Client: The target is an Archease domain-containing protein from Thermosipho.

Target sequence: MYREIDHTADIAFEIVNDTFLGLLEDILKIIHDTYKVENINCNIAKVQEYDIKENEDGVFDIVNDWIAAIELGYFPVKIEKDKKYKTTFCSYSKIEGETFKALTYHNLKIEKKANKLSIKVVFDI

Starting minibinder: ESERLKWVKSVANSGISEFRIVVKALYALYKEMRIQQRLLSREEFKKLWPEYRKLIRKFKKIVSKFKNPEEKERAERAISQAEALMQ

Here is the predicted structure of the unmutated complex.
Amino acid sequence: MYREIDHTADIAFEIVNDTFLGLLEDILKIIHDTYKVENINCNIAKVQEYDIKENEDGVFDIVNDWIAAIELGYFPVKIEKDKKYKTTFCSYSKIEGETFKALTYHNLKIEKKANKLSIKVVFDI
Amino acid sequence: ESERLKWVKSVANSGISEFRIVVKALYALYKEMRIQQRLLSREEFKKLWPEYRKLIRKFKKIVSKFKNPEEKERAERAISQAEALMQ
């Protein structure tokens, strides 16, 4: 019997929302629904601010920060815009679901149509 | 030194020029840099910048030879994001 050589699988989503913040909130929801993290404890919390443009590079920056922080034991629970974008992270005990290795630049493009924004996001898993 | 960074260096030094391997190494470098940025003070993080700049220069040379313009652009954007962490 022979085994197939490992290669990275990808998973893709298309998101539509009214605002750039809304696109980020929907990506955060995808992460919540995918990782299925247990025992989130917001008594142990951190806030990360971002100095980004509201474009594809800004999405890449913020979402890959989320993925990195999760490896360090901090799960993103809220993304908001004050003057800057900021993510609130809380500690967690374990991951029950799947995880992403990275958000990629593959097909990463924000499109504007009829006062709606859309984005395609492709994750390495 | 993490296994992630060891692998990134291996790709950068190997003569491998295949887009899929190179771009995954760039994403891995970016994640490694993000992790170290969170673990270290800014001064300690800056001490790693010469090593990161060496890796980025090697990847830029590899990527400059890519023939597919879409793949080249994706790799260049990943490089630019890694560079932005060192601002």

Consultant: All structures and binding effects here come from computation rather than measurement.

Client: What does Q81H do, in the binder's fourth helix?

Consultant: It is predicted to weaken binding. Glutamine hydrogen-bonds to the backbone of target D57 and rests against F60 and Y105. Histidine still touches both rings and hydrogen-bonds to D57, D61 and Y105, but binder A78 loses its contact with Y105. A rigid ring may fit less well here than a flexible chain. The starting design remains the template.

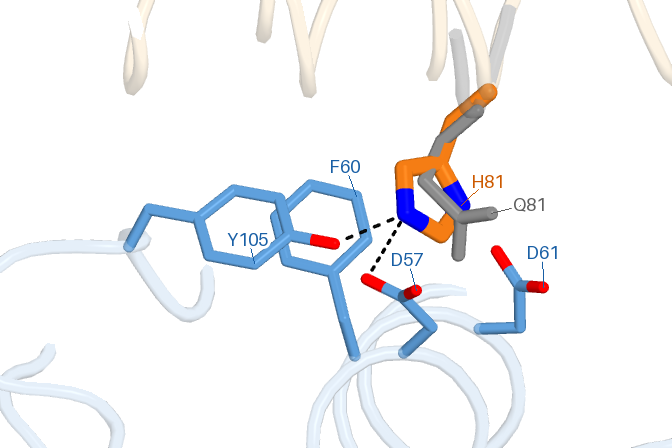
Q81H, with the old side chain gray, the new one orange, and target D57, F60, D61 and Y105 blue. Each close-up shows one of several predicted models, with close polar atoms joined by dashes; the text counts only contacts that most of the models share.

Client: And A82L, one position along?

Consultant: This replacement is predicted to be helpful, and the mutant becomes the template. Neither residue makes lasting contact with the target, though binder Q81 gains a hydrogen bond to target Y105. The benefit may be indirect, perhaps through how the helix sits.

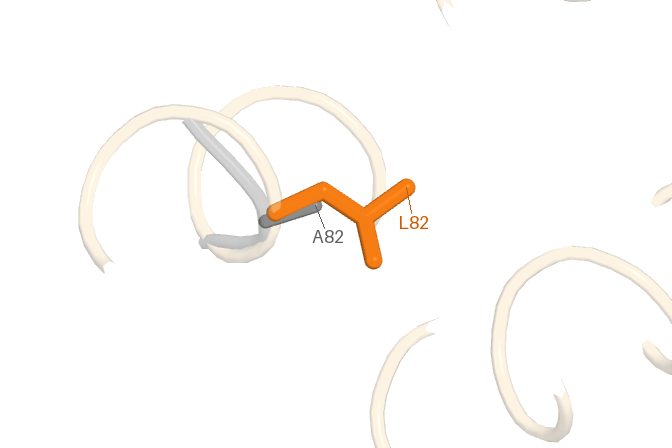
A82L, with no target residue near enough to draw.

Client: What about L39K, in the second helix?

Consultant: Binding is predicted to weaken sharply. Leucine lies against target L72, whereas the lysine mutant has no reliably modelled pose. Putting a charge at a hydrophobic contact is a plausible cause. Leucine stays.

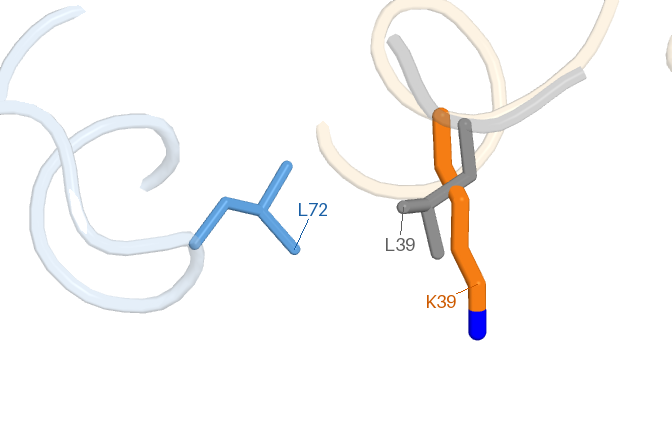
L39K beside target L72.

Client: How does K24N fare, earlier in that helix?

Consultant: It is predicted to be very harmful. The template's lysine forms a salt bridge with target D124, and with asparagine the binder cannot be placed with confidence. A short, neutral side chain may lack the reach or charge this spot needs.

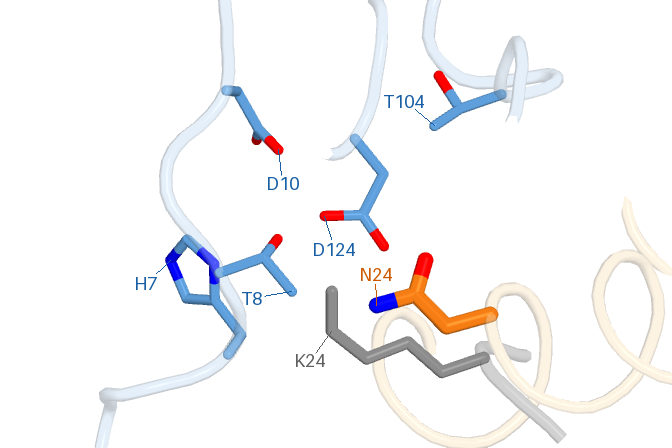
K24N near target T8, D10 and D124.

Client: What happens with A78F, in the fourth helix?

Consultant: The prediction is much weaker binding. Alanine sits against target Y105, and the mutant yields no dependable complex. Phenylalanine probably needs more room than this close approach leaves.

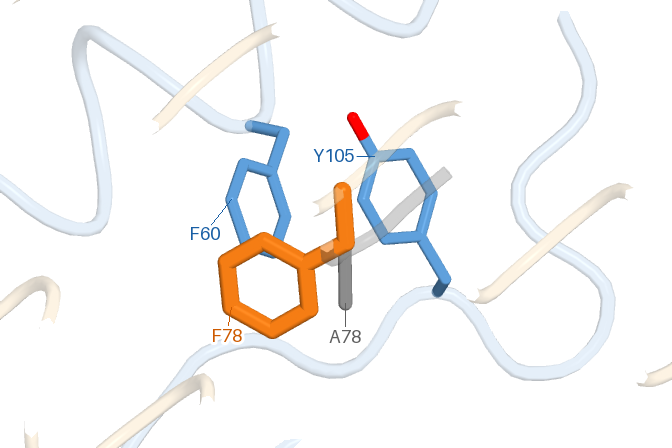
A78F with target F60 and Y105.

Client: And Q81Y, in the same helix?

Consultant: That is predicted to be very harmful. Glutamine touches target F60 and hydrogen-bonds to Y105 and the D57 backbone. The tyrosine mutant's pose is too uncertain to read contacts from, but together with histidine it suggests that rings suit this position poorly.

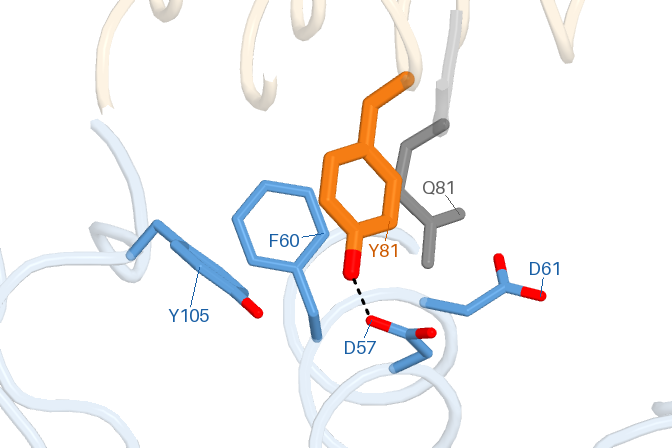
Q81Y among target D57, F60, D61 and Y105.

Client: What does R38W do, in the second helix?

Consultant: It is predicted to strengthen binding greatly. Arginine forms a salt bridge with target D65 and lies against A69, L72 and F89. Tryptophan keeps those nonpolar contacts, hydrogen-bonds to D65, and also reaches K46, Q48 and Y74. Its broad ring seems to cover this partly hydrophobic patch better while still offering a hydrogen-bond donor. The template now carries A82L+R38W.

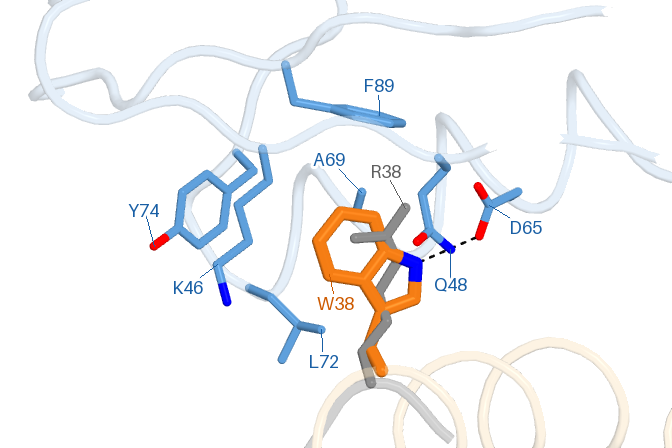
R38W with target K46, Q48, D65, A69, L72, Y74 and F89.

Client: How about R34K, a helical turn earlier?

Consultant: It is predicted to be harmless, with no clear gain. Both residues form salt bridges with target D61 and D65. Lysine lacks arginine's hydrogen bond to the D61 backbone, while binder Y30 gains one to D61 and binder Q81 touches target D57. Positive charge may be what matters most here. The template keeps arginine.

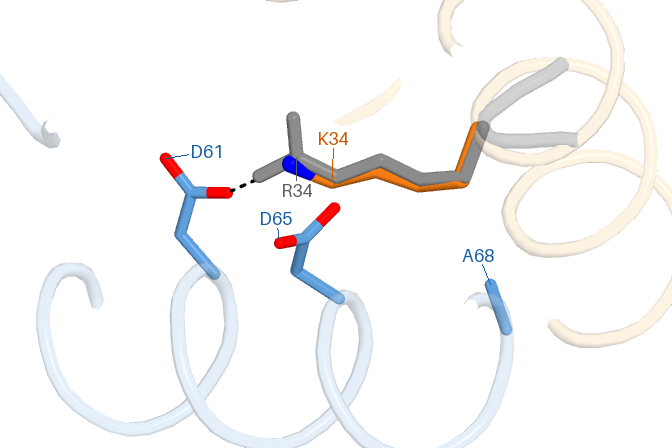
R34K near target D61, D65 and A68.

Client: And E70L, in the fourth helix?

Consultant: Predicted binding hardly changes, so it is not adopted. Binder Y30 gains a hydrogen bond to target D61, but neither glutamate nor leucine steadily touches the target, which probably explains the tolerance.

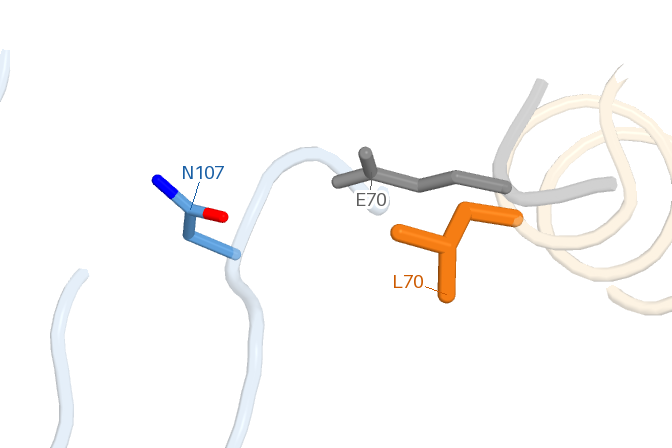
E70L with target N107.

Client: What comes of R77W, further along that helix?

Consultant: This replacement is predicted to weaken binding greatly. Arginine pairs with target D57 and leans on Y105. Tryptophan touches F60 and Y105 but gives up the salt bridge. Binder R74 also loses contact with Y105, and binder Q81 shifts its hydrogen bond from Y105 to D57. Extra aromatic contact apparently cannot repay the lost charge and disturbed neighbours.

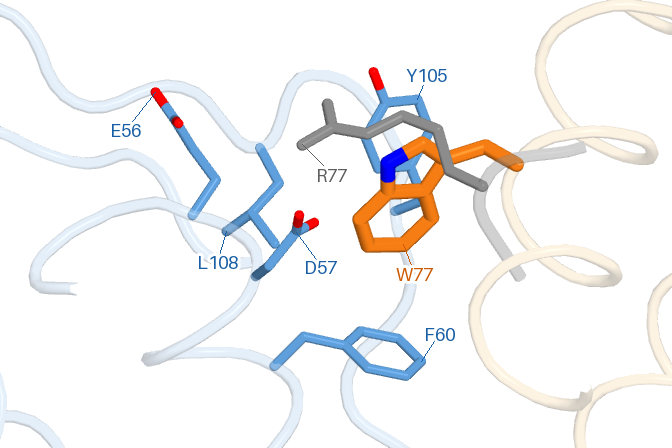
R77W beside target D57, F60 and Y105.

Client: What about K31Y, in the second helix?

Consultant: It is predicted to be very harmful. Lysine makes a salt bridge with target E71 and a hydrogen bond to the K101 backbone. Tyrosine lies against I67, A68 and E71 and hydrogen-bonds to E71, but the charge pair and backbone bond disappear, as does binder Y27's contact with target A102. Those losses likely outweigh the added packing.

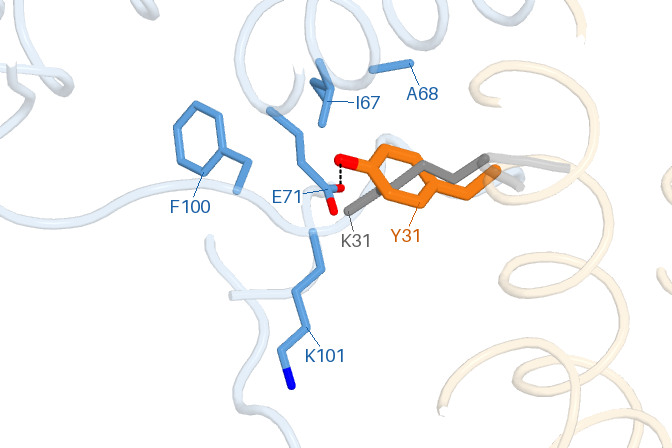
K31Y among target I67, A68, E71 and K101.

Client: And K24R, in that same helix?

Consultant: This one is predicted to be harmless, and the template stays as it is. Arginine touches target T8 in place of lysine's salt bridge with D124. That particular bridge therefore looks dispensable. Given the asparagine result, a long, positive side chain may be the real preference.

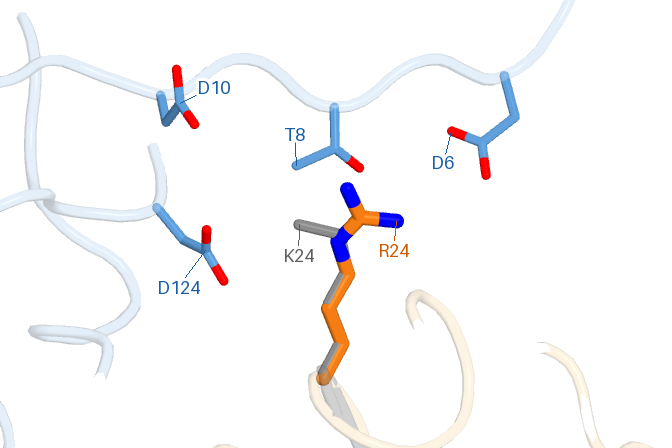
K24R near target D6, T8, D10 and D124.

Client: What does Y27F do, a turn further on?

Consultant: Much weaker binding is predicted. Tyrosine nestles against target F60, A102 and T104 and hydrogen-bonds to the Y105 backbone. Phenylalanine touches F60, T104 and Y105 but cannot make that bond. Binder K31 and R74 also lose contact with target A68 and Y105, respectively. Since only a hydroxyl is removed, its bond probably helps seat the surrounding interface.

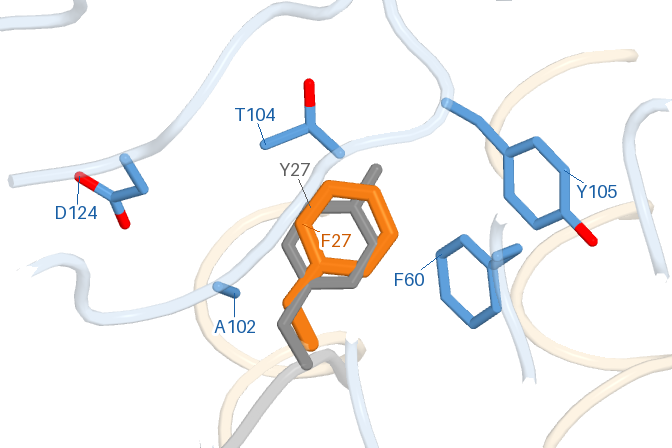
Y27F with target F60, A102, T104 and Y105.

Client: How does Q81R fare, in the fourth helix?

Consultant: It is predicted to strengthen binding. Arginine keeps glutamine's contacts with target F60 and Y105 and trades the Y105 hydrogen bond for salt bridges with D57 and D61. Binder R34 loses its own bridge to D61, while binder Y30 gains a hydrogen bond there. A flexible, positive chain seems to suit these acids as the rings did not. The template becomes A82L+R38W+Q81R.

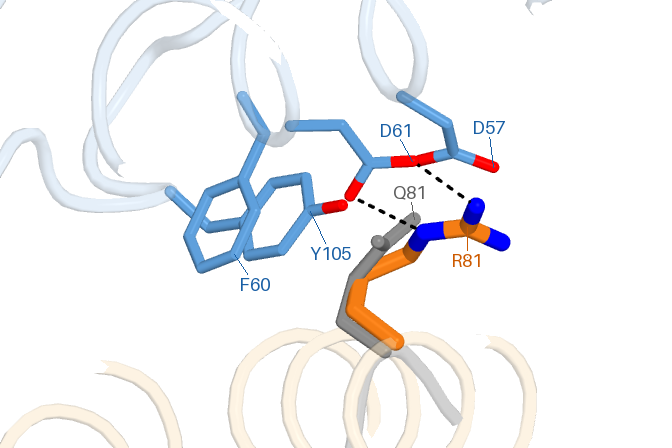
Q81R among target D57, F60, D61 and Y105.

Client: And R34Y, in the second helix?

Consultant: The replacement is predicted to be very harmful. Arginine pairs with target D65 and hydrogen-bonds to the D61 backbone, while tyrosine gives no trustworthy bound arrangement. As lysine is tolerated, this acidic patch likely favors a flexible cation over a neutral ring.

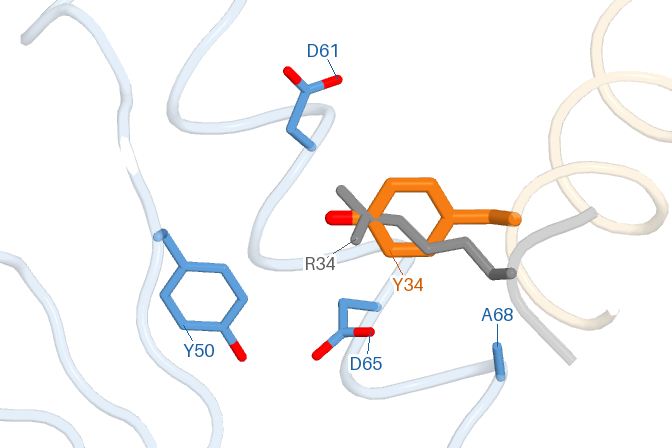
R34Y near target Y50, D61, D65 and A68.

Client: What about Y30R, a turn before it?

Consultant: Binding is predicted to weaken. Tyrosine rests on target F60 and N64 and hydrogen-bonds to D61. Arginine keeps F60 and forms salt bridges with D61 and D65, but loses N64, and binder R34 lets go of the D61 backbone. With binder R34 and R81 already serving those acids, another cation may be worth less than the ring.

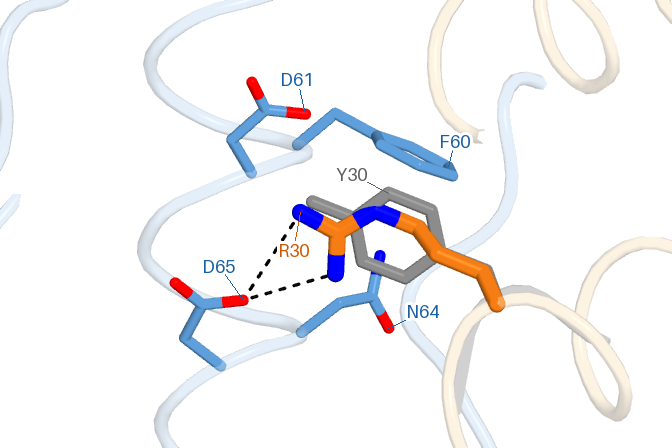
Y30R with target F60, D61, N64 and D65.

Client: What happens with A78P, in the fourth helix?

Consultant: The predicted effect is about neutral, so alanine stays. In this template it only grazes target Y105. Proline sits against that ring, while binder R74 loses contact with it. Proline can strain a helix, but its compactness may let it fit where phenylalanine seems not to.

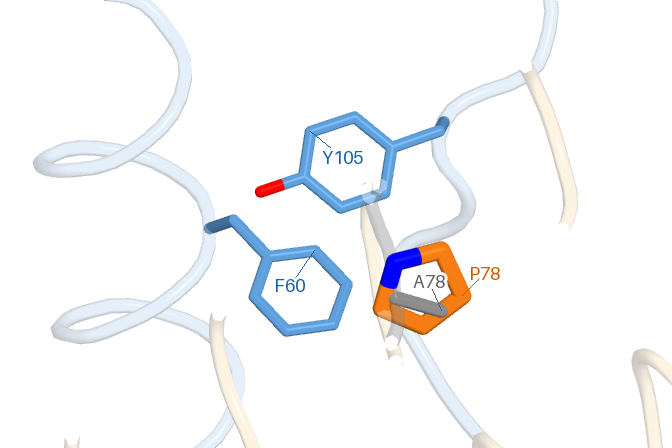
A78P beside target F60 and Y105.

Client: And I35M, in the second helix?

Consultant: It is predicted to be harmless, without improving on the template. Methionine meets the same target residues as isoleucine, A68, E71 and L72, suggesting that either hydrophobic shape will serve.

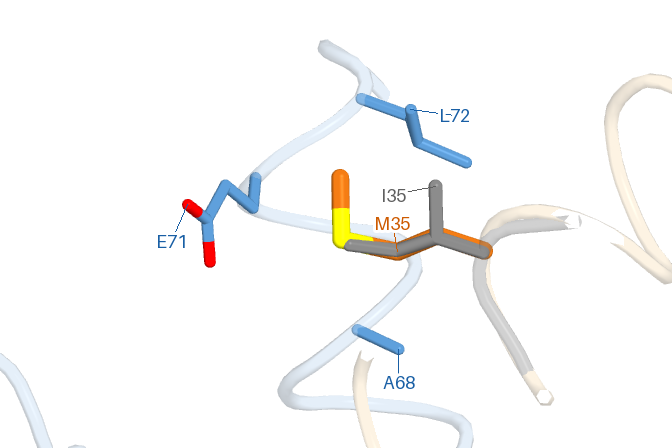
I35M with target A68, E71 and L72.

Client: Which design comes out best overall?

Consultant: The mutant A82L+R38W+Q81R, which has a confidently modelled interface and is predicted to bind far better than the start.

Final sequence: ESERLKWVKSVANSGISEFRIVVKALYALYKEMRIQQWLLSREEFKKLWPEYRKLIRKFKKIVSKFKNPEEKERAERAISRLEALMQ

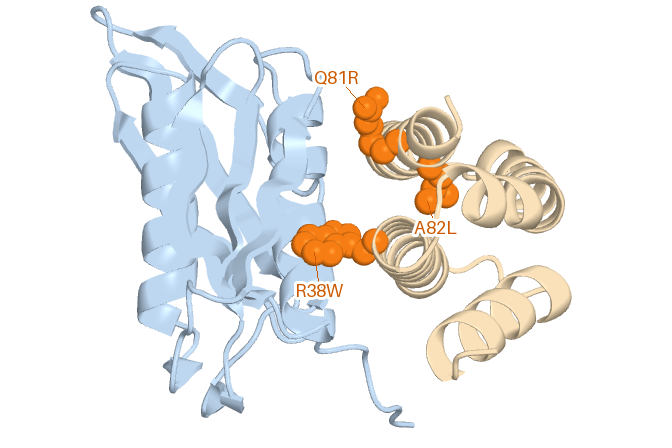
The final complex, with the target pale blue, the binder pale orange, and the side chains from A82L+R38W+Q81R as orange spheres.

Client: So what does this target want from a binder?

Consultant: The predictions favor an interface carried by the binder's second and fourth helices. Around target L72 they favor hydrophobic side chains: tryptophan at binder position 38, leucine at 39, and isoleucine or methionine at 35. Beside target F60 they favor tyrosines at binder positions 27 and 30, with the hydroxyl at 27 available to bond to the target's backbone.

Facing the target's acids, they favor long, positive binder residues: arginine at 77 and 81 near D57, lysine at 31 for E71, and either one at 34 and 24. Leucine at binder position 82 appears to help indirectly.

They disfavor aromatic rings at binder positions 31, 34, 77, 78 and 81, lysine at 39, asparagine at 24, phenylalanine at 27 and arginine at 30. Added contacts alone do not ensure stronger predicted binding, especially when they displace an existing salt bridge or backbone hydrogen bond.